Student: The target is a two-component system response regulator from unclassified Spirochaetota: MDRKSVLIIEDEMIHGMLLKSSIENSGYHVLDVISRGEDAVNAAIDHRPDLIISDILLKGEITGVDAIEQILNHVSIPFIFLTALNDTGIMNQANDTFPSAIINKPYDMKMLIETINSLLKNN

The starting minibinder is: SKERRRLQAEMDTLRYYFQMVQDELGEVQAALPNSPDPERSRRRIAILKGLLVLIRDKIRELQAEYDAN

This is the structural model for those sequences.
């Protein structure tokens, strides 16, 4: 089907499964849930999702913000950051990438889905 | 300790997710009798129940680790 596609960058397994399940239930195709920023860069360039949802911090070599910056050097894809309230040191870097939204964890899944709908369903 | 505080914060986050999934499960179950697509609704219920088990099991694992520290 011609569903809009979403790439999820999340290194905590249960949160990634929750995101994927809720986003797919809303009528979108989740291309992958990727735990490492380096892998996310390759996936976004190769598959060109319609939207990226990324944690700001990841456990691997680069942050989610670093991954988004690298992706934006190659393709133009809208994206949403998910952040913990204590991520203040990296927040300037995140804002400078011009995300479509930055959403604080914990968040209301219904509000996240409404944000995705506004970005991908022009109504 | 620092480890106990980190484990507690992780468990609190998982408890928030557990409640969120449980709330959706209740909504889908309540709507099932009037669902325009009951097969889809039943699949959603199964997925949500699976998520609850996974979250509960992770909380129990972290609680055991917390108690051991």
């Amino acid at each position: 089907m011609d569903r809009k596609s979403v790439l999820i960058i999340e290194d905590e397994m249960i949160h990634g499964m929750l995101l994927k399940s809720s986003i797919e239930n809303s009528g979108y195709h989740v291309l992958d849930v990727i735990s490492r920023g380096e892998d996310a860069v390759n996936a976004a360039i190769d598959h060109r999702p319609d939207l990226i949802i990324s944690d700001i911090l990841l456990k691997g070599e680069i942050t989610g913000v670093d991954a988004i910056e690298q992706i934006l050097n190659h393709v133009s894809i809208p994206f949403i950051f998910l952040t913990a309230l204590n991520d203040t040191g990296i927040m300037n870097q995140a804002n400078d990438t011009f995300p479509s939204a930055i959403i604080n964890k914990p968040y209301d899944m219904k509000m996240l889905i409404e944000t995705i709908n506004s970005l991908l369903k022009n109504n | 300790s620092k480890e106990r505080r980190r484990l507690q914060a992780e468990m609190d986050t998982l408890r928030y997710y557990f409640q969120m999934v449980q709330d959706e499960l209740g909504e889908v179950q309540a709507a099932l009798p009037n669902s325009p697509d009951p097969e889809r609704s039943r699949r959603r219920i199964a997925i949500l129940k699976g998520l609850l088990v996974l979250i509960r099991d992770k909380i129990r694992e972290l609680q055991a680790e917390y108690d051991a520290n």

How does it sit?

Tutor: Every structure and effect here comes from prediction, with no binding measured. The binder uses two helices. On the first, L14 touches target I14, Y16 meets target P106 and Y107, Y17 and M20 share target L18, and E27 pairs with target K110. On the second, R40 and R44 hydrogen-bond to target N25 and S21 respectively, L51 and L54 cover target M17, and I55 and K58 touch target I14.

Student: Each round mutates the parent sequence, the best binder so far, and only improvements carry forward. What does R40S+L51V do?

Tutor: It is a large predicted loss. Serine gives up R40's hydrogen bonds to target N25, while valine leaves target M17 and only grazes L18. Both side chains may be too short, though their effects can't be separated.

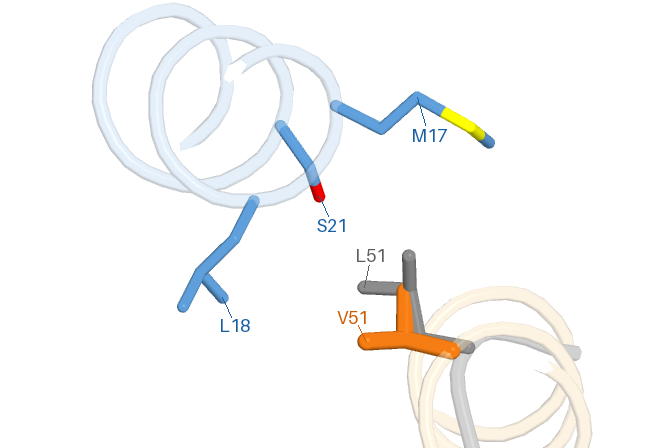
L51V beside target M17, L18 and S21, with the old side chain gray, the new one orange and target residues blue. These views use one predicted model apiece and draw its polar contacts as dashes; some don't hold up in repeat predictions, and the text doesn't count them.

Student: And Y17N+L54I?

Tutor: The binder is less likely to bind, by the model. Asparagine keeps the contact with target L18 but loses the tyrosine's contact with H15, and isoleucine shifts position 54 from target M17 to I14. Either change could be responsible.

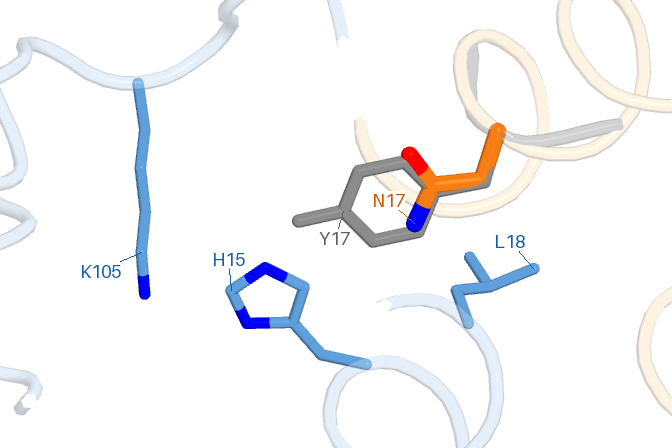
Y17N with target H15, L18 and K105.

Student: What about L51F?

Tutor: It is predicted to bind more tightly and becomes the parent sequence. Leucine touched only target M17, whereas phenylalanine also reaches L18 and S21. The ring probably fills this largely nonpolar patch better, even though binder M20 loses touch with target L18.

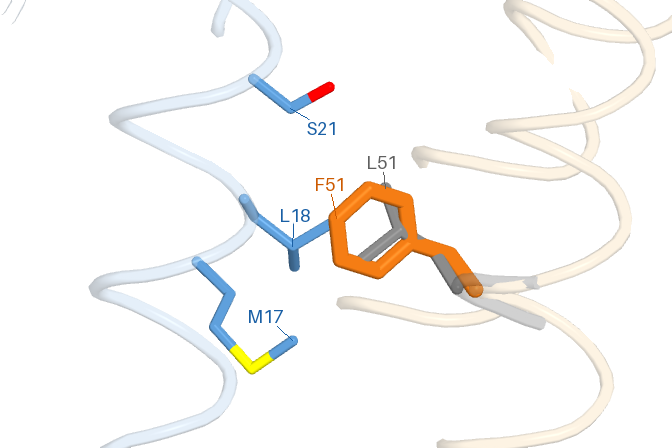
L51F with target M17, L18 and S21.

Student: How does T13R+Y16W+Q29E+Q63L fare?

Tutor: It is a predicted gain, and all four mutations carry forward. Arginine forms a salt bridge with target E12, where threonine had no lasting contact. Tryptophan keeps the hydrogen bond to target Y107's backbone and spreads across K105, P106 and Y107. Binder Y17 also gains a hydrogen bond to target E12. Positions 29 and 63 stay off the interface, so 13 and 16 are the likelier contributors.

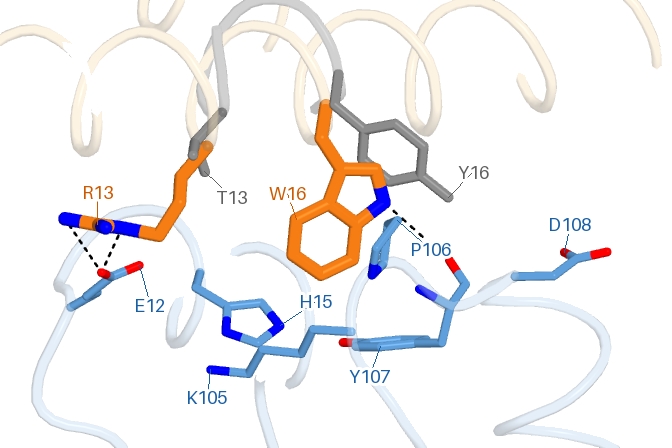
Y16W and T13R with target E12, K105, P106 and Y107.

Student: What happens with R13A+R40Q+F51D+I55Q?

Tutor: The binder is far less likely to bind, by the model, which cannot place it reliably. New contacts are therefore unknown. The mutations remove the arginines facing target E12 and N25 and put polar groups where nonpolar ones covered target I14, M17 and L18. Burying aspartate there would plausibly be costly.

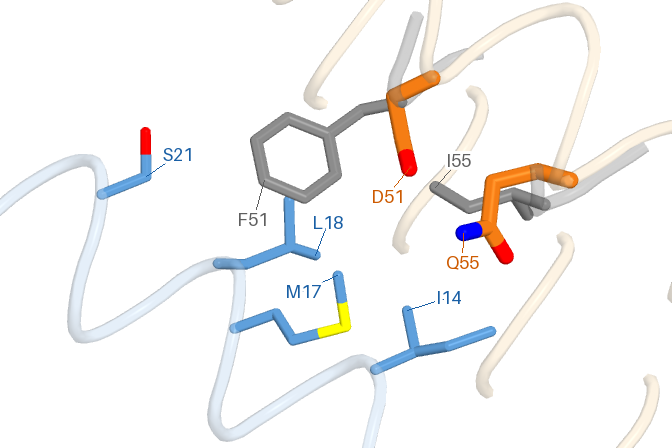
F51D and I55Q, laid onto the parent's pose, with target I14, M17, L18 and S21.

Student: And W16F+Y17T+V21L+R40Y?

Tutor: This is predicted to destabilize the complex greatly, leaving no trustworthy pose. In the parent, W16, Y17 and R40 hydrogen-bond to target Y107, E12 and N25 respectively, and V21 touches target L18. With all of them changed together, none can be singled out.

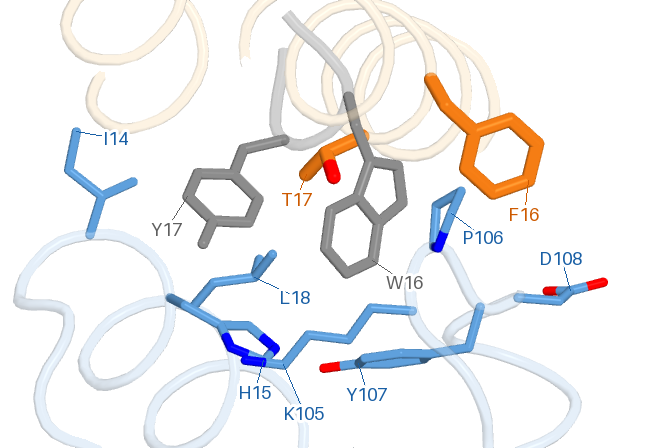
W16F and Y17T with target H15, L18, P106 and Y107.

Student: What does R13A+R44F give?

Tutor: A predicted loss. Alanine drops the salt bridge to target E12. Phenylalanine lies against target S21, S22 and N25 but cannot hydrogen-bond to S21, and binder R40 loses a hydrogen bond to target N25. Binder E24 gains one to target S22, which apparently doesn't compensate.

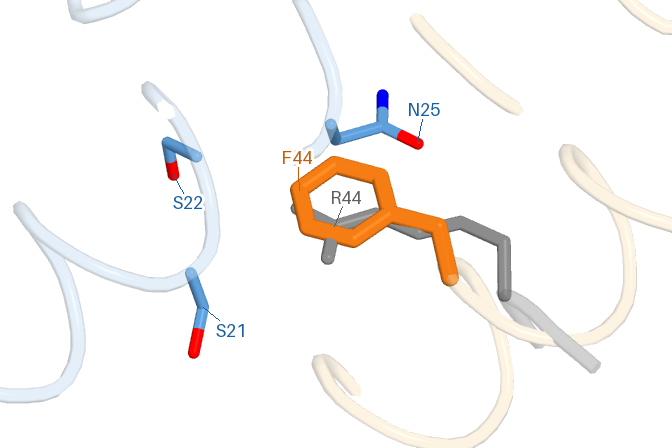
R44F with target S21, S22 and N25.

Student: What about R42M?

Tutor: The prediction is essentially unchanged, so the parent sequence stays. Neither side chain makes lasting contact with the target, which probably explains why the charge matters little.

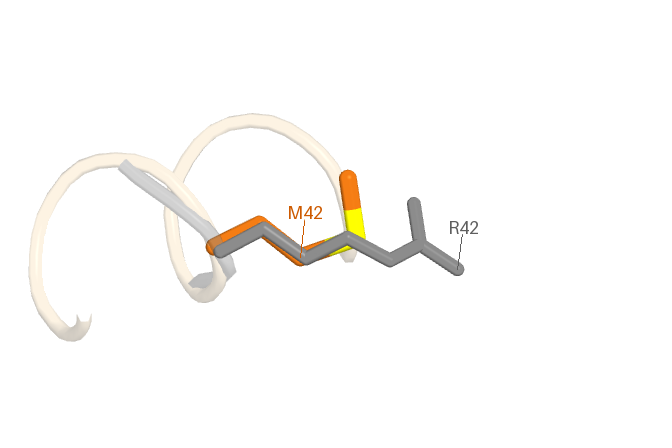
R42M, with no target residue close enough to draw.

Student: How about E10K+K58M?

Tutor: The pair is predicted to stabilize the complex and joins the parent sequence. K10 only brushes target E12, but replaces a negative charge near that acid with a positive one. Methionine touches target I14 as lysine did, without bringing a charge to a nonpolar surface. Binder F51 now reaches target I14 too, while binder L14 leaves it. Either mutation could account for the gain.

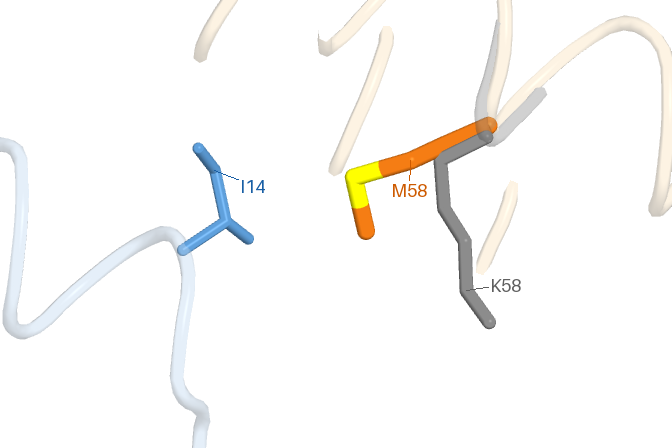
K58M with target I14.

Student: What comes of R13E+W16F+M58K+L63Q?

Tutor: It is predicted to bind more weakly. Glutamate cannot pair with target E12, and binder Y17 loses its hydrogen bond there too. Phenylalanine keeps target P106 and Y107 but loses K105 and the backbone hydrogen bond. K58 still touches target I14, and position 63 remains off the interface.

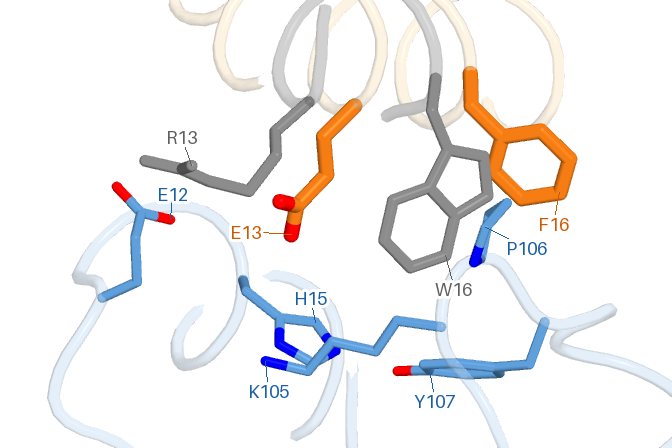
W16F and R13E with target E12, K105, P106 and Y107.

Student: And Y17T+E27K+F51M+M58F?

Tutor: The predicted loss is large. Threonine still hydrogen-bonds to target E12 but no longer reaches L18, and methionine at 51 misses target S21. K27 pairs with target D108, and F58 adds target M13. Meanwhile, binder R13 loses its salt bridge and W16 its hydrogen bond, so the new contacts may come at the expense of more useful ones.

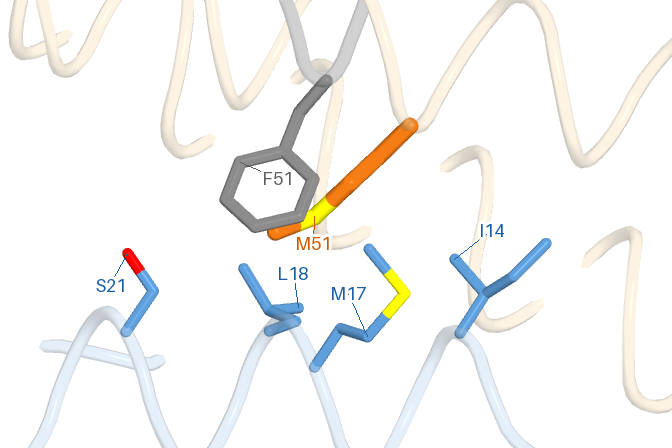
F51M with target I14, M17, L18 and S21.

Student: What does E24T do?

Tutor: It is predicted to bind much more weakly. Glutamate only skims target S22 and N25, and threonine just grazes target M109, so local contacts explain little. Elsewhere, binder W16 loses its hydrogen bond and F51 leaves target I14, suggesting a shift in how the binder sits.

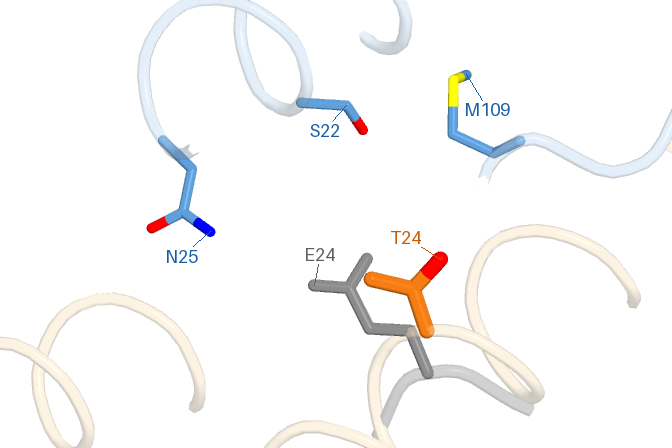
E24T with target S22, N25 and M109.

Student: What about E24I+R44Q+I47S+L54I?

Tutor: These are predicted to destabilize the complex substantially. I24 gains contact with target M109, but Q44 loses the hydrogen bond to target S21, S47 loses a faint contact there, and I54 hardly reaches target I14. Binder F51 also leaves target S21, and R40 loses its bond to target N25's backbone. The second helix seems to loosen.

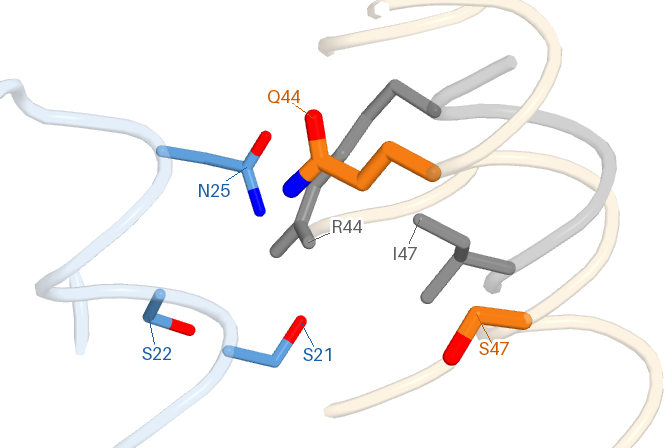
R44Q and I47S with target S21, S22 and N25.

Student: How does Y17F fare?

Tutor: It is much less likely to bind, by the model. The ring still touches target E12, I14, H15 and L18, but without the hydroxyl it cannot hydrogen-bond to E12. Binder W16's hydrogen bond and F51's contact with target I14 also disappear. The hydroxyl probably helps position the binder, although Y17T kept a bond to target E12 in a losing combination, so that bond is no guarantee.

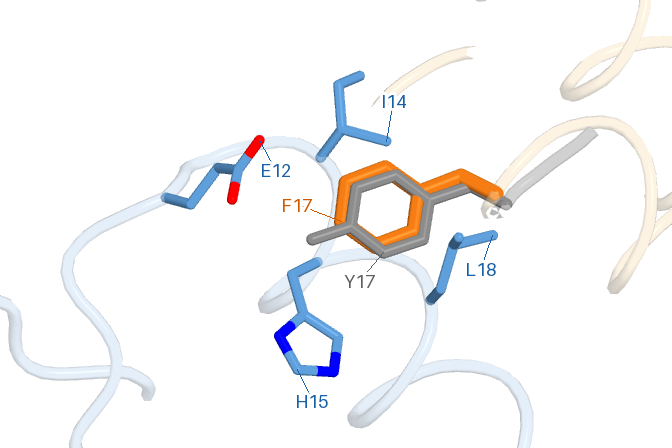
Y17F with target E12, I14, H15 and L18.

Student: And R44I?

Tutor: It brings a large predicted loss. Isoleucine touches target N25 but cannot hydrogen-bond to S21, and binder R40 loses a bond to target N25. New polar contacts from binder E24 and E27 don't make up for it. This polar patch appears to suit arginine's reach and hydrogen-bond donors.

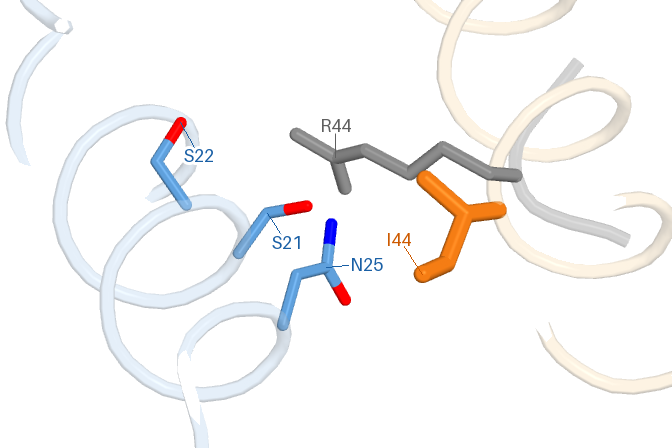
R44I with target S21, S22 and N25.

Student: What happens with F51W?

Tutor: The binder is predicted to bind far more weakly. Tryptophan keeps target M17 and L18 but loses I14 and S21. Binder L54 and I55 also leave target I14, and R13's salt bridge breaks. The larger ring may prop the surfaces apart, whereas leucine seemed to underfill the space.

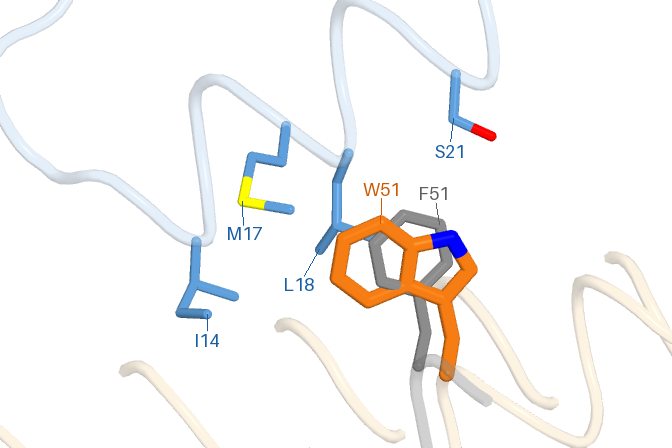
F51W with target I14, M17, L18 and S21.

Student: What does K10A+R13E+W16F+L63Q give?

Tutor: A large predicted loss. Position 10 loses its light contact with target E12, and E13 puts a like charge near that acid in place of the salt bridge. F16 gives up target K105 and the bond to Y107's backbone, while binder Y17 detaches from target E12. Q63 stays clear. This resembles the earlier R13E+W16F combination, though contacts don't clearly explain the steeper drop.

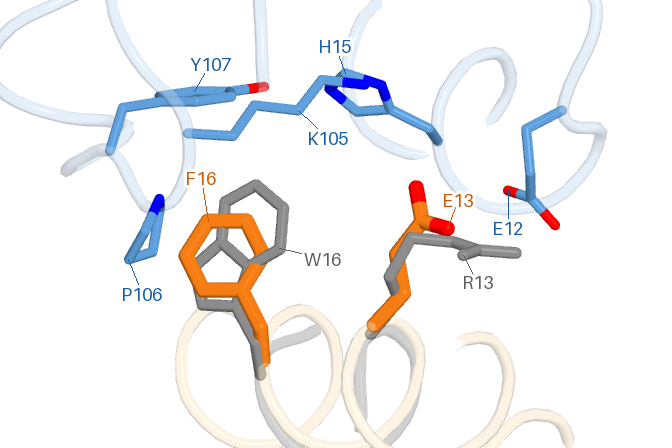
W16F and R13E with target E12, K105, P106 and Y107.

Student: And E27D+R44T?

Tutor: This is predicted to destabilize the complex markedly. Aspartate turns a faint contact with target K110 into a salt bridge, but threonine scarcely reaches target S21 and N25. Binder R40 loses its bond to target N25's backbone and sits near the like-charged target R3. As with every replacement of R44, the hydrogen bond to target S21 is gone.

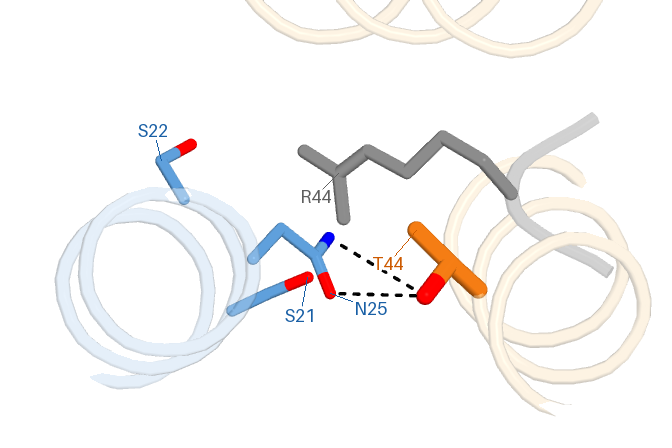
R44T with target S21, S22 and N25.

Student: Which design comes out best?

Tutor: The one carrying E10K+T13R+Y16W+Q29E+L51F+K58M+Q63L, a large predicted gain over the start, with a confidently modelled interface: SKERRRLQAKMDRLRWYFQMVQDELGEVEAALPNSPDPERSRRRIAILKGFLVLIRDMIRELLAEYDAN

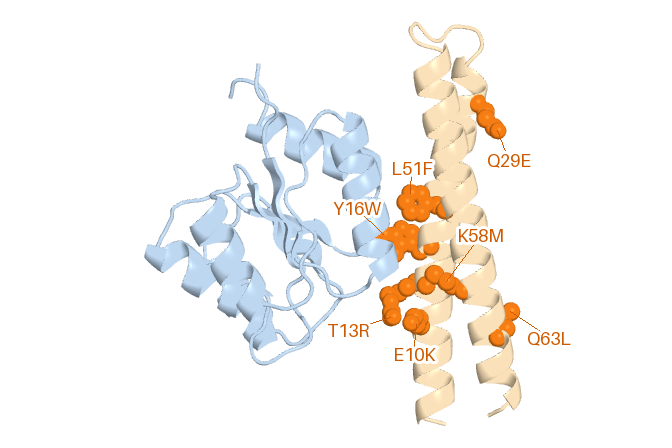
The final complex, with the target pale blue, the binder pale orange and side chains that differ from the start as orange spheres.

Student: So what does this target want from a binder?

Tutor: The predictions favor a nonpolar center with hydrogen bonds around it. Phenylalanine at binder position 51 covers target I14, M17, L18 and S21, supported by nonpolar side chains at 20, 21, 54, 55 and 58. Tyrosine at 17 combines packing with a hydrogen bond to target E12. Arginine at 44 bonds to target S21.

The predictions also favor arginine at 13 for target E12, tryptophan at 16 for the target's K105 to Y107 loop, and arginine at 40 for target N25, though these were only changed in combinations. Glutamate at 24 is worth keeping despite its faint contacts.

They argue against an oversized ring at 51, losing the hydroxyl at 17, and shorter or nonpolar side chains at 44. Less certainly, they disfavor acids facing target E12 and small or charged residues in the nonpolar center.